The target is the ArdC-like ssDNA-binding domain-containing protein of Aliarcobacter butzleri.

Target sequence: MKTNVERMYLESLENAMGQIKFPEAQAQINKVTGRSYRRLNQLILIAKQRELNSKCNQWVTKEQLEELGLKVKEKEFGTQLFSFKLKDIENSNLKEKVYSYYTVYNLEQLEKINTRKAS

Starting nanobody, numbered sequentially along the chain: QVQLVETGGGLVQAGGSLRLSCAASGRTSNIIIMAWFRQAPGTEREFVALIIVNGFKIYADSVKGRFVISRDNDKNMAYLQMNSLKSEDTAIYYCGAETAENADDDSDILKMTYWGQGTQVTVSS

Nothing here was measured: all structures and effects on binding are computed predictions.

## Variant 1: positions 101 and 108

Q: Would you expect arginine in place of Glu101 and proline in place of Asp108, both in the binder's CDR3, to destabilise the complex?

A: No, it is predicted to be stabilised, and this becomes the running best. Position 101 grazes target Lys97 before and after, while 108 trades a faint contact with target Arg39 for one with Ser12. These contacts explain little, and neither substitution can be credited alone.

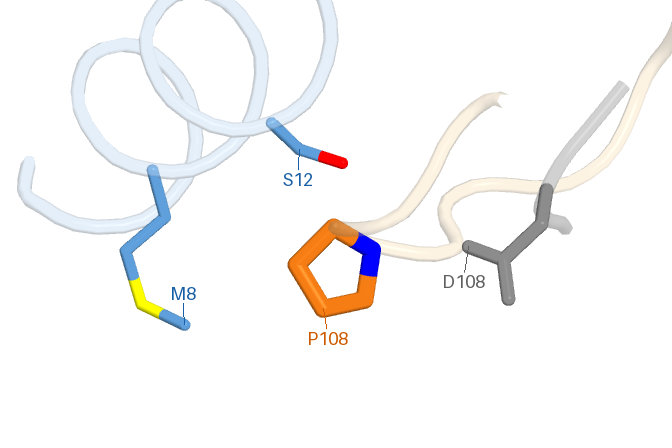
Proline (orange) in place of Asp108 (gray, old binder overlaid on the new pose), with target Met8 and Ser12 (blue). Throughout, dashed lines are the polar contacts of just the one model drawn; a bond that most other predictions lack is treated as absent in the text.

## Variant 2: position 107

Q: With tyrosine in place of Ser107 in CDR3, is binding more or less avid?

A: Less avid, the prediction suggests. Serine brushes target Ser12 and Arg39, tyrosine only Arg39. Binder Ile109 gains packing on Ser12, but binder Asp104 loses its salt bridge to target Lys97. The ring may disturb the loop while adding little itself.

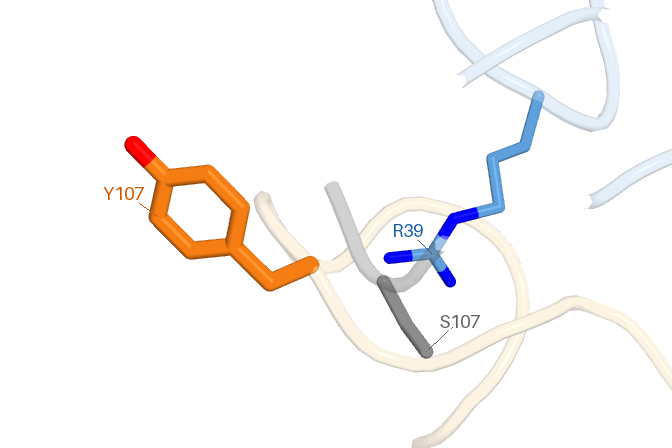
Tyrosine in place of Ser107, with target Arg39.

## Variant 3: position 109

Q: If CDR3 carried valine in place of Ile109, would binding get stronger?

A: No, predicted binding stays about the same, so isoleucine remains. Backbone hydrogen bonds to target Ser12 and Arg39 give way to packing on Gln19. New packing by binder Ile32, Phe37 and Ala100 may compensate.

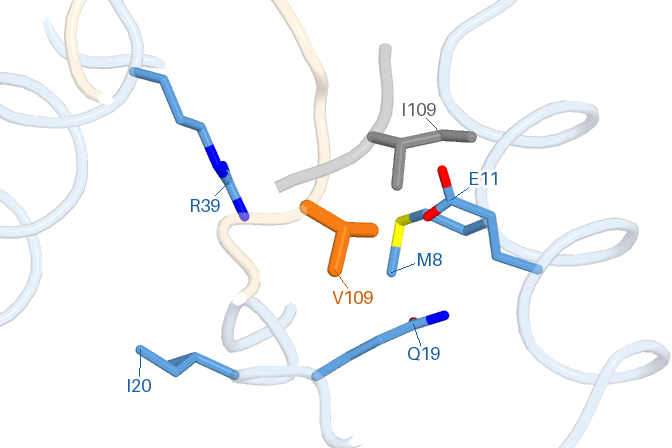
Valine in place of Ile109, old binder overlaid on the new pose, with target Gln19, Ile20 and Arg39.

## Variant 4: positions 54 and 101

Q: How does predicted affinity change with lysine in place of Asn54 in CDR2 and glutamine in place of Arg101 in CDR3?

A: It falls. Lysine keeps asparagine's contacts with target Gln80 and Tyr101 but loses Phe82. Glutamine packs on target Lys97 and hydrogen-bonds to its backbone, where arginine only grazed it. The lost aromatic contact may matter, though the two effects cannot be separated.

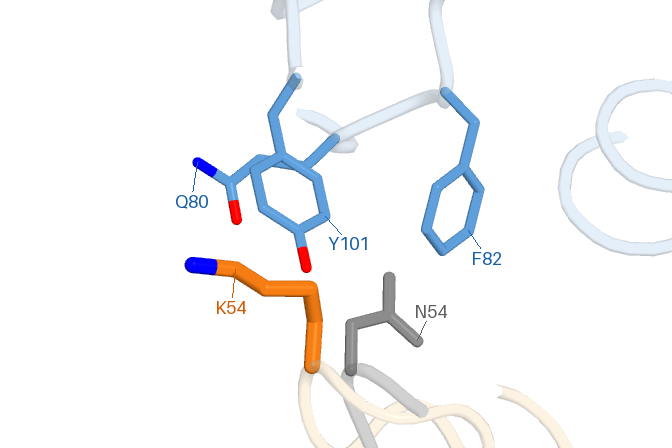
Lysine in place of Asn54, with target Gln80, Phe82 and Tyr101.

## Variant 5: position 104

Q: Would you expect glutamate in place of Asp104 in CDR3 to destabilise the complex?

A: Yes, destabilisation is predicted. Aspartate lies against target Phe84 and Lys97, forming a salt bridge with the lysine; glutamate hardly reaches Lys97. The charge is unchanged, so the extra methylene probably misplaces the carboxylate.

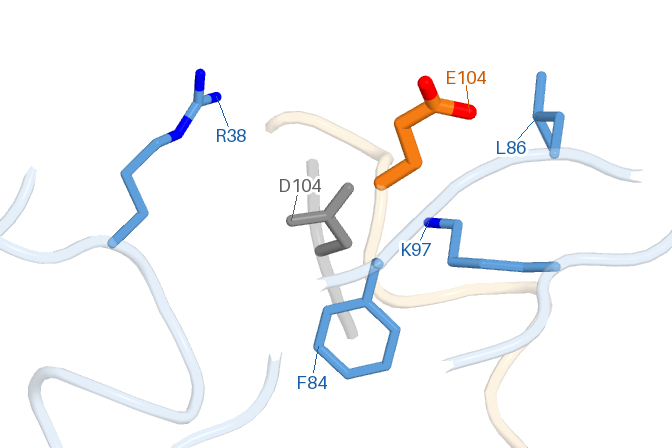
Glutamate in place of Asp104, with target Phe84 and Lys97.

## Variant 6: position 52

Q: With arginine in place of Ile52 in CDR2, is binding more or less avid?

A: Far less avid, by prediction. Isoleucine nestles against target Leu40, Ile44 and Phe82, whereas the arginine variant cannot be placed reliably. Burying a long, charged side chain in this hydrophobic patch is probably costly.

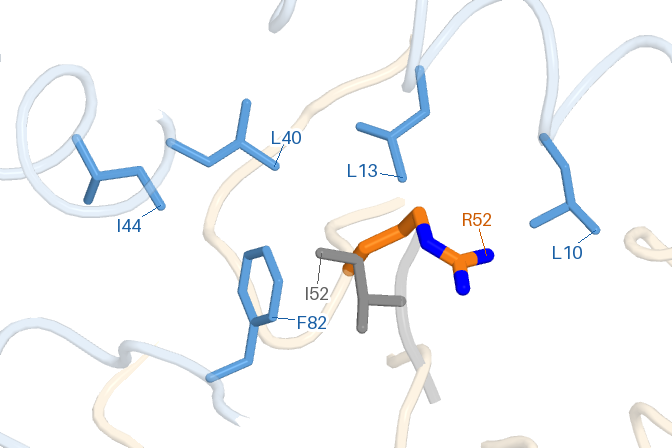
Arginine in place of Ile52, with target Leu40, Ile44 and Phe82.

## Variant 7: position 53

Q: If CDR2 carried phenylalanine in place of Val53, would binding get stronger?

A: No, it is predicted to weaken sharply. Valine rests against target Phe82 and Tyr99; with phenylalanine, no trustworthy binding arrangement emerges. Both are hydrophobic, so size or shape is the likelier problem.

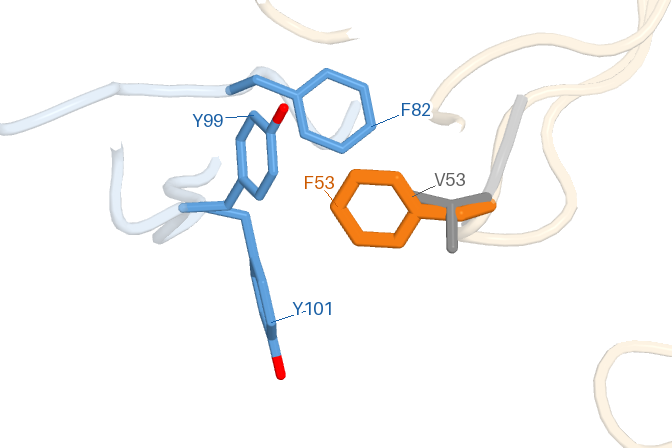
Phenylalanine in place of Val53, with target Phe82, Tyr99 and Tyr101.

## Variant 8: position 108

Q: How does predicted affinity change with glycine in place of Pro108 in CDR3?

A: It holds roughly steady, and proline stays. A faint contact with target Ser12 becomes one with Arg39, and binder Ile32 gains packing on target Leu40. Proline's rigidity seems unnecessary in this pose.

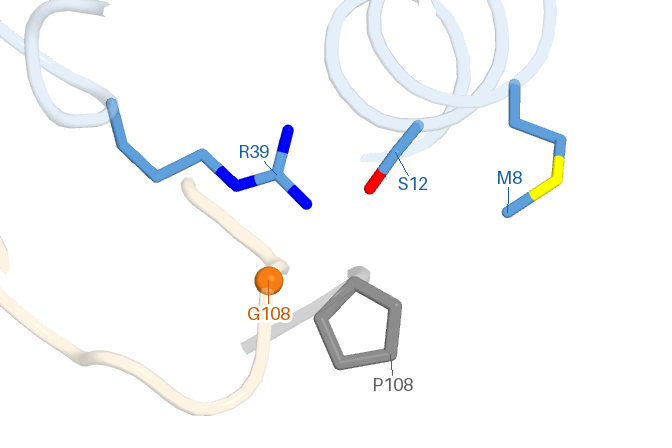
Glycine in place of Pro108, with target Met8, Ser12 and Arg39.

## Variant 9: position 103

Q: Would you expect tyrosine in place of Ala103 in CDR3 to destabilise the complex?

A: No, stabilisation is predicted, making this the running best. Alanine only skims target Arg39, Leu40 and Phe84. Tyrosine packs against Phe22, Leu40 and Phe84 and hydrogen-bonds to the Leu40 backbone, while its own backbone bonds to Lys97. It appears to fill a hydrophobic space while satisfying its hydroxyl.

The pose also shifts: binder Glu44, Phe47 and Tyr59 now meet target Met17, Leu13 and Tyr9, respectively. Binder Asn54 loses a hydrogen bond to target Gln80, and Asp104 its salt bridge to Lys97.

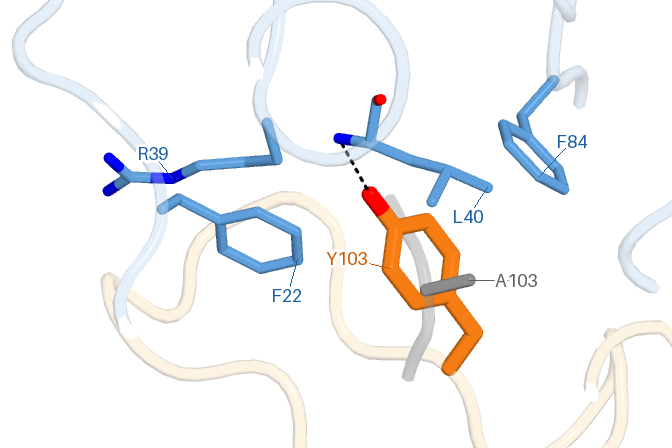
Tyrosine in place of Ala103, with target Phe22, Arg39, Leu40 and Phe84.

## Variant 10: positions 105 and 111

Q: With glutamate in place of Asp105 and arginine in place of Lys111, both in CDR3, is binding more or less avid?

A: Apparently neither; predicted binding is about unchanged, and neither substitution is kept. Glutamate preserves the salt bridge to target Arg38 and the backbone bond to Arg39, though its packing moves from Arg39 to Arg38 and Phe84. Arginine just brushes target Gln19, where lysine had no lasting contact. Conserving both charges may explain the tolerance.

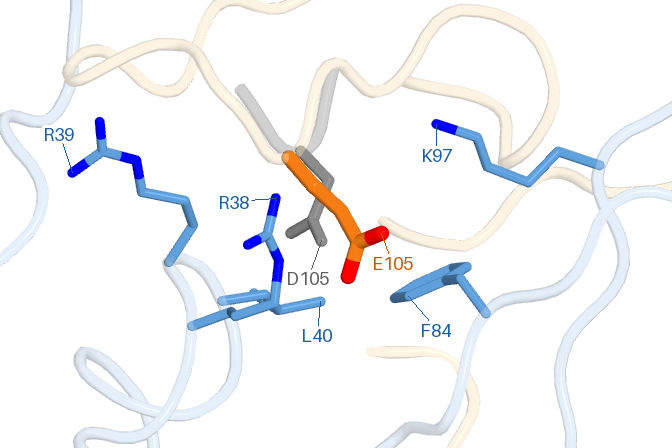
Glutamate in place of Asp105, with target Arg38, Arg39 and Phe84.

## Variant 11: positions 53 and 105

Q: If the binder carried methionine in place of Val53 in CDR2 and tyrosine in place of Asp105 in CDR3, would binding get stronger?

A: No, a large weakening is predicted. Methionine retains valine's contacts with target Phe82 and Tyr99. Tyrosine lies against target Phe84 but gives up aspartate's salt bridge to Arg38 and backbone bonds to Arg38 and Arg39. That loss is a plausible cause, although methionine may contribute.

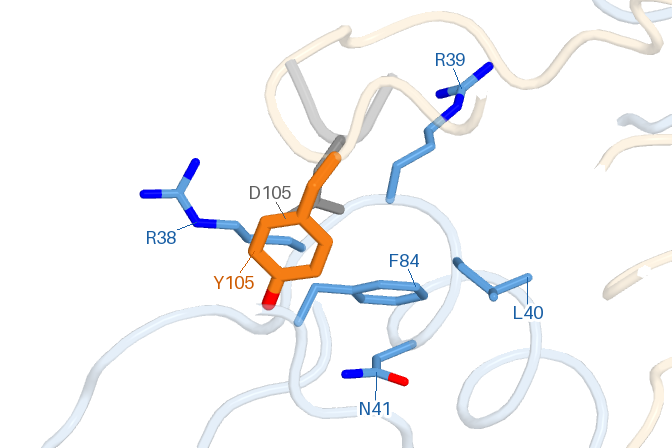
Tyrosine in place of Asp105, with target Arg38, Arg39 and Phe84.

## Variant 12: position 112

Q: How does predicted affinity change with phenylalanine in place of Met112 in CDR3?

A: It barely moves, so methionine stays. Phenylalanine reaches target Ile20, where methionine had no consistent contact, and binder Ile33 gains packing on target Leu40. Binder Asp105 loses its backbone bond to target Arg39, perhaps cancelling these gains.

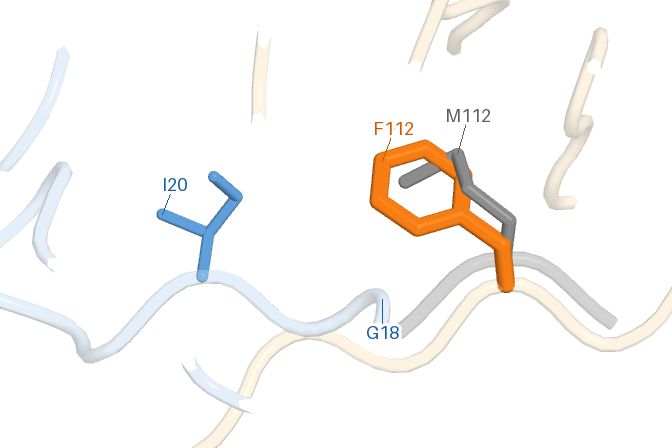
Phenylalanine in place of Met112, with target Gly18 and Ile20.

## Variant 13: positions 105 and 109

Q: Would you expect glutamine in place of Asp105 and leucine in place of Ile109, both in CDR3, to destabilise the complex?

A: Yes, severe destabilisation is predicted. Neutral glutamine touches target Arg38 without aspartate's salt bridge or backbone bonds. Position 109 leaves target Gln19 for Leu13 and Arg39, and binder Glu44, Phe47 and Tyr59 lose their contacts with target Met17, Leu13 and Tyr9. Either substitution could be responsible.

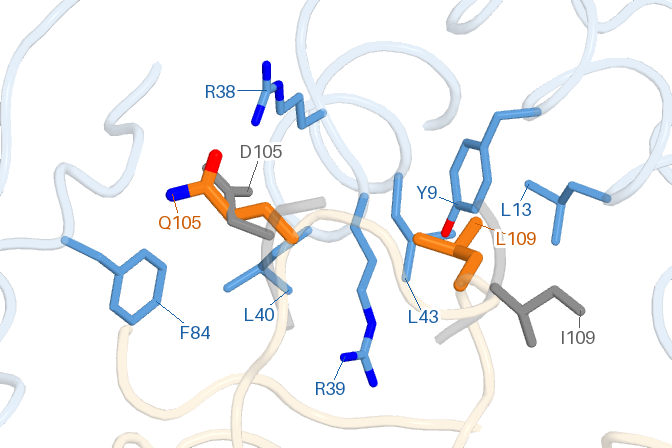
Glutamine in place of Asp105 and leucine in place of Ile109, old binder overlaid on the new pose, with target Leu13, Arg38 and Arg39.

## Variant 14: positions 103 and 108

Q: With leucine in place of Tyr103 and aspartate in place of Pro108, both in CDR3, is binding more or less avid?

A: Much less avid, the prediction suggests, and no dependable pose is found. Leucine lacks the ring and hydroxyl that engage target Phe22, Leu40 and Phe84. Pro108, since the pose shifted, shares a backbone hydrogen bond with Phe22, which aspartate might disturb. The blame cannot be divided.

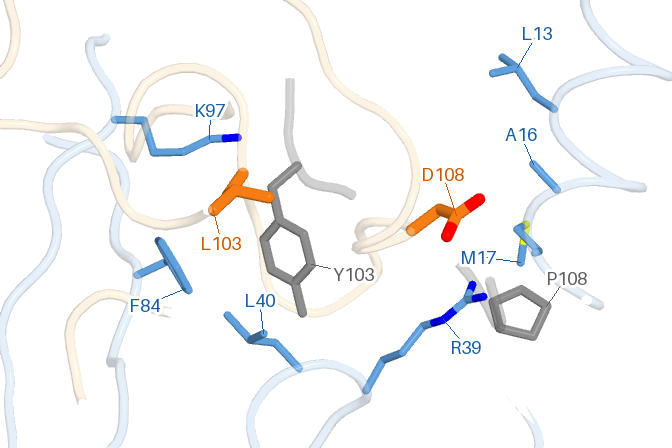
Leucine in place of Tyr103 and aspartate in place of Pro108, with target Arg39, Leu40 and Phe84.

## Variant 15: position 109

Q: If CDR3 carried leucine in place of Ile109 as its only new substitution, would binding get stronger?

A: No, predicted binding weakens greatly. Packing on target Gln19 gives way to a glancing contact with Asn15. Valine was tolerated in the earlier pose, so branching next to the backbone may matter. Leucine alone could therefore account for variant 13, leaving glutamine's effect unresolved.

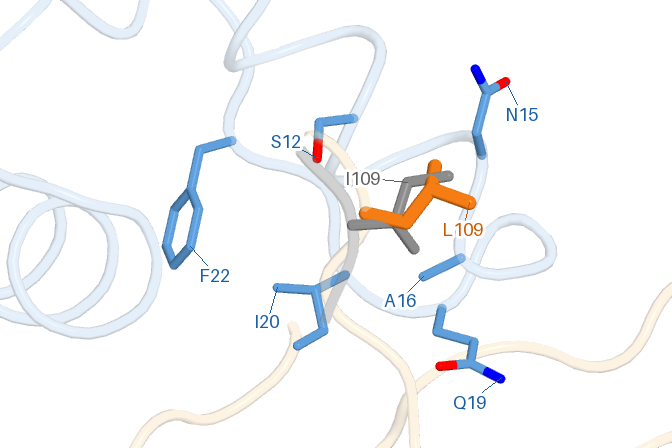
Leucine in place of Ile109, with target Asn15 and Gln19.

## Variant 16: position 58

Q: How does predicted affinity change with valine in place of Ile58 in CDR2?

A: It falls steeply. Isoleucine spans target Tyr9, Leu13, Leu43 and Ala47; valine reaches only the first two. Binder Tyr59 and Asp105 also lose backbone bonds to target Tyr9 and Arg39, and binder Asp61 its salt bridge to target Arg50. One methyl group apparently helps seat the binder against these helices.

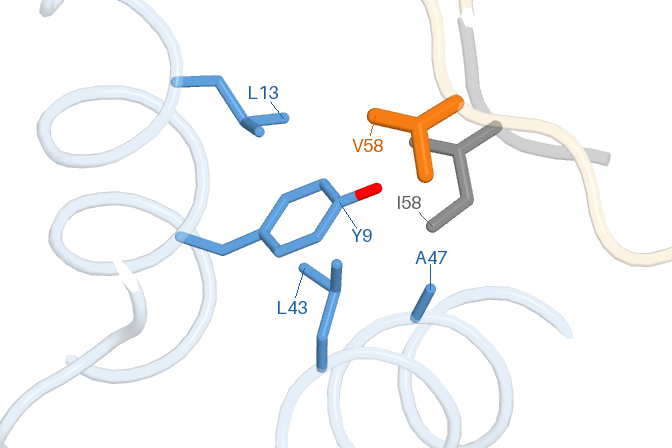
Valine in place of Ile58, with target Tyr9, Leu13, Leu43 and Ala47.

## The resulting design

Variant 9 is the overall best, carrying Arg101, Tyr103 and Pro108. It is predicted to bind far better than the starting nanobody, with moderate confidence in the modelled interface.

Final sequence: QVQLVETGGGLVQAGGSLRLSCAASGRTSNIIIMAWFRQAPGTEREFVALIIVNGFKIYADSVKGRFVISRDNDKNMAYLQMNSLKSEDTAIYYCGAETARNYDDDSPILKMTYWGQGTQVTVSS

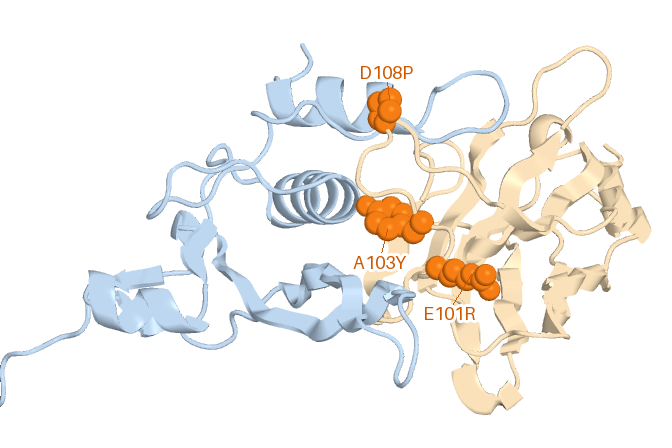
The final complex, target pale blue and binder pale orange, with side chains that differ from the start as orange spheres.

## What this target wants

The predictions favor closely fitted hydrophobic side chains in the binder's CDR2: Ile52 against target Ile44 and Phe82, compact Val53 against Phe82 and Tyr99, and Ile58 reaching Leu43 and Ala47.

In CDR3, they favor tyrosine at 103, combining packing on target Phe22, Leu40 and Phe84 with hydrogen bonding. Isoleucine suits 109, beside target Gln19. An acidic residue at 105 complements target Arg38, though that preference rests on paired substitutions.

They argue against arginine at binder position 52, phenylalanine at 53, valine at 58 and leucine at 109, and, in the earlier pose, glutamate at 104 and tyrosine at 107.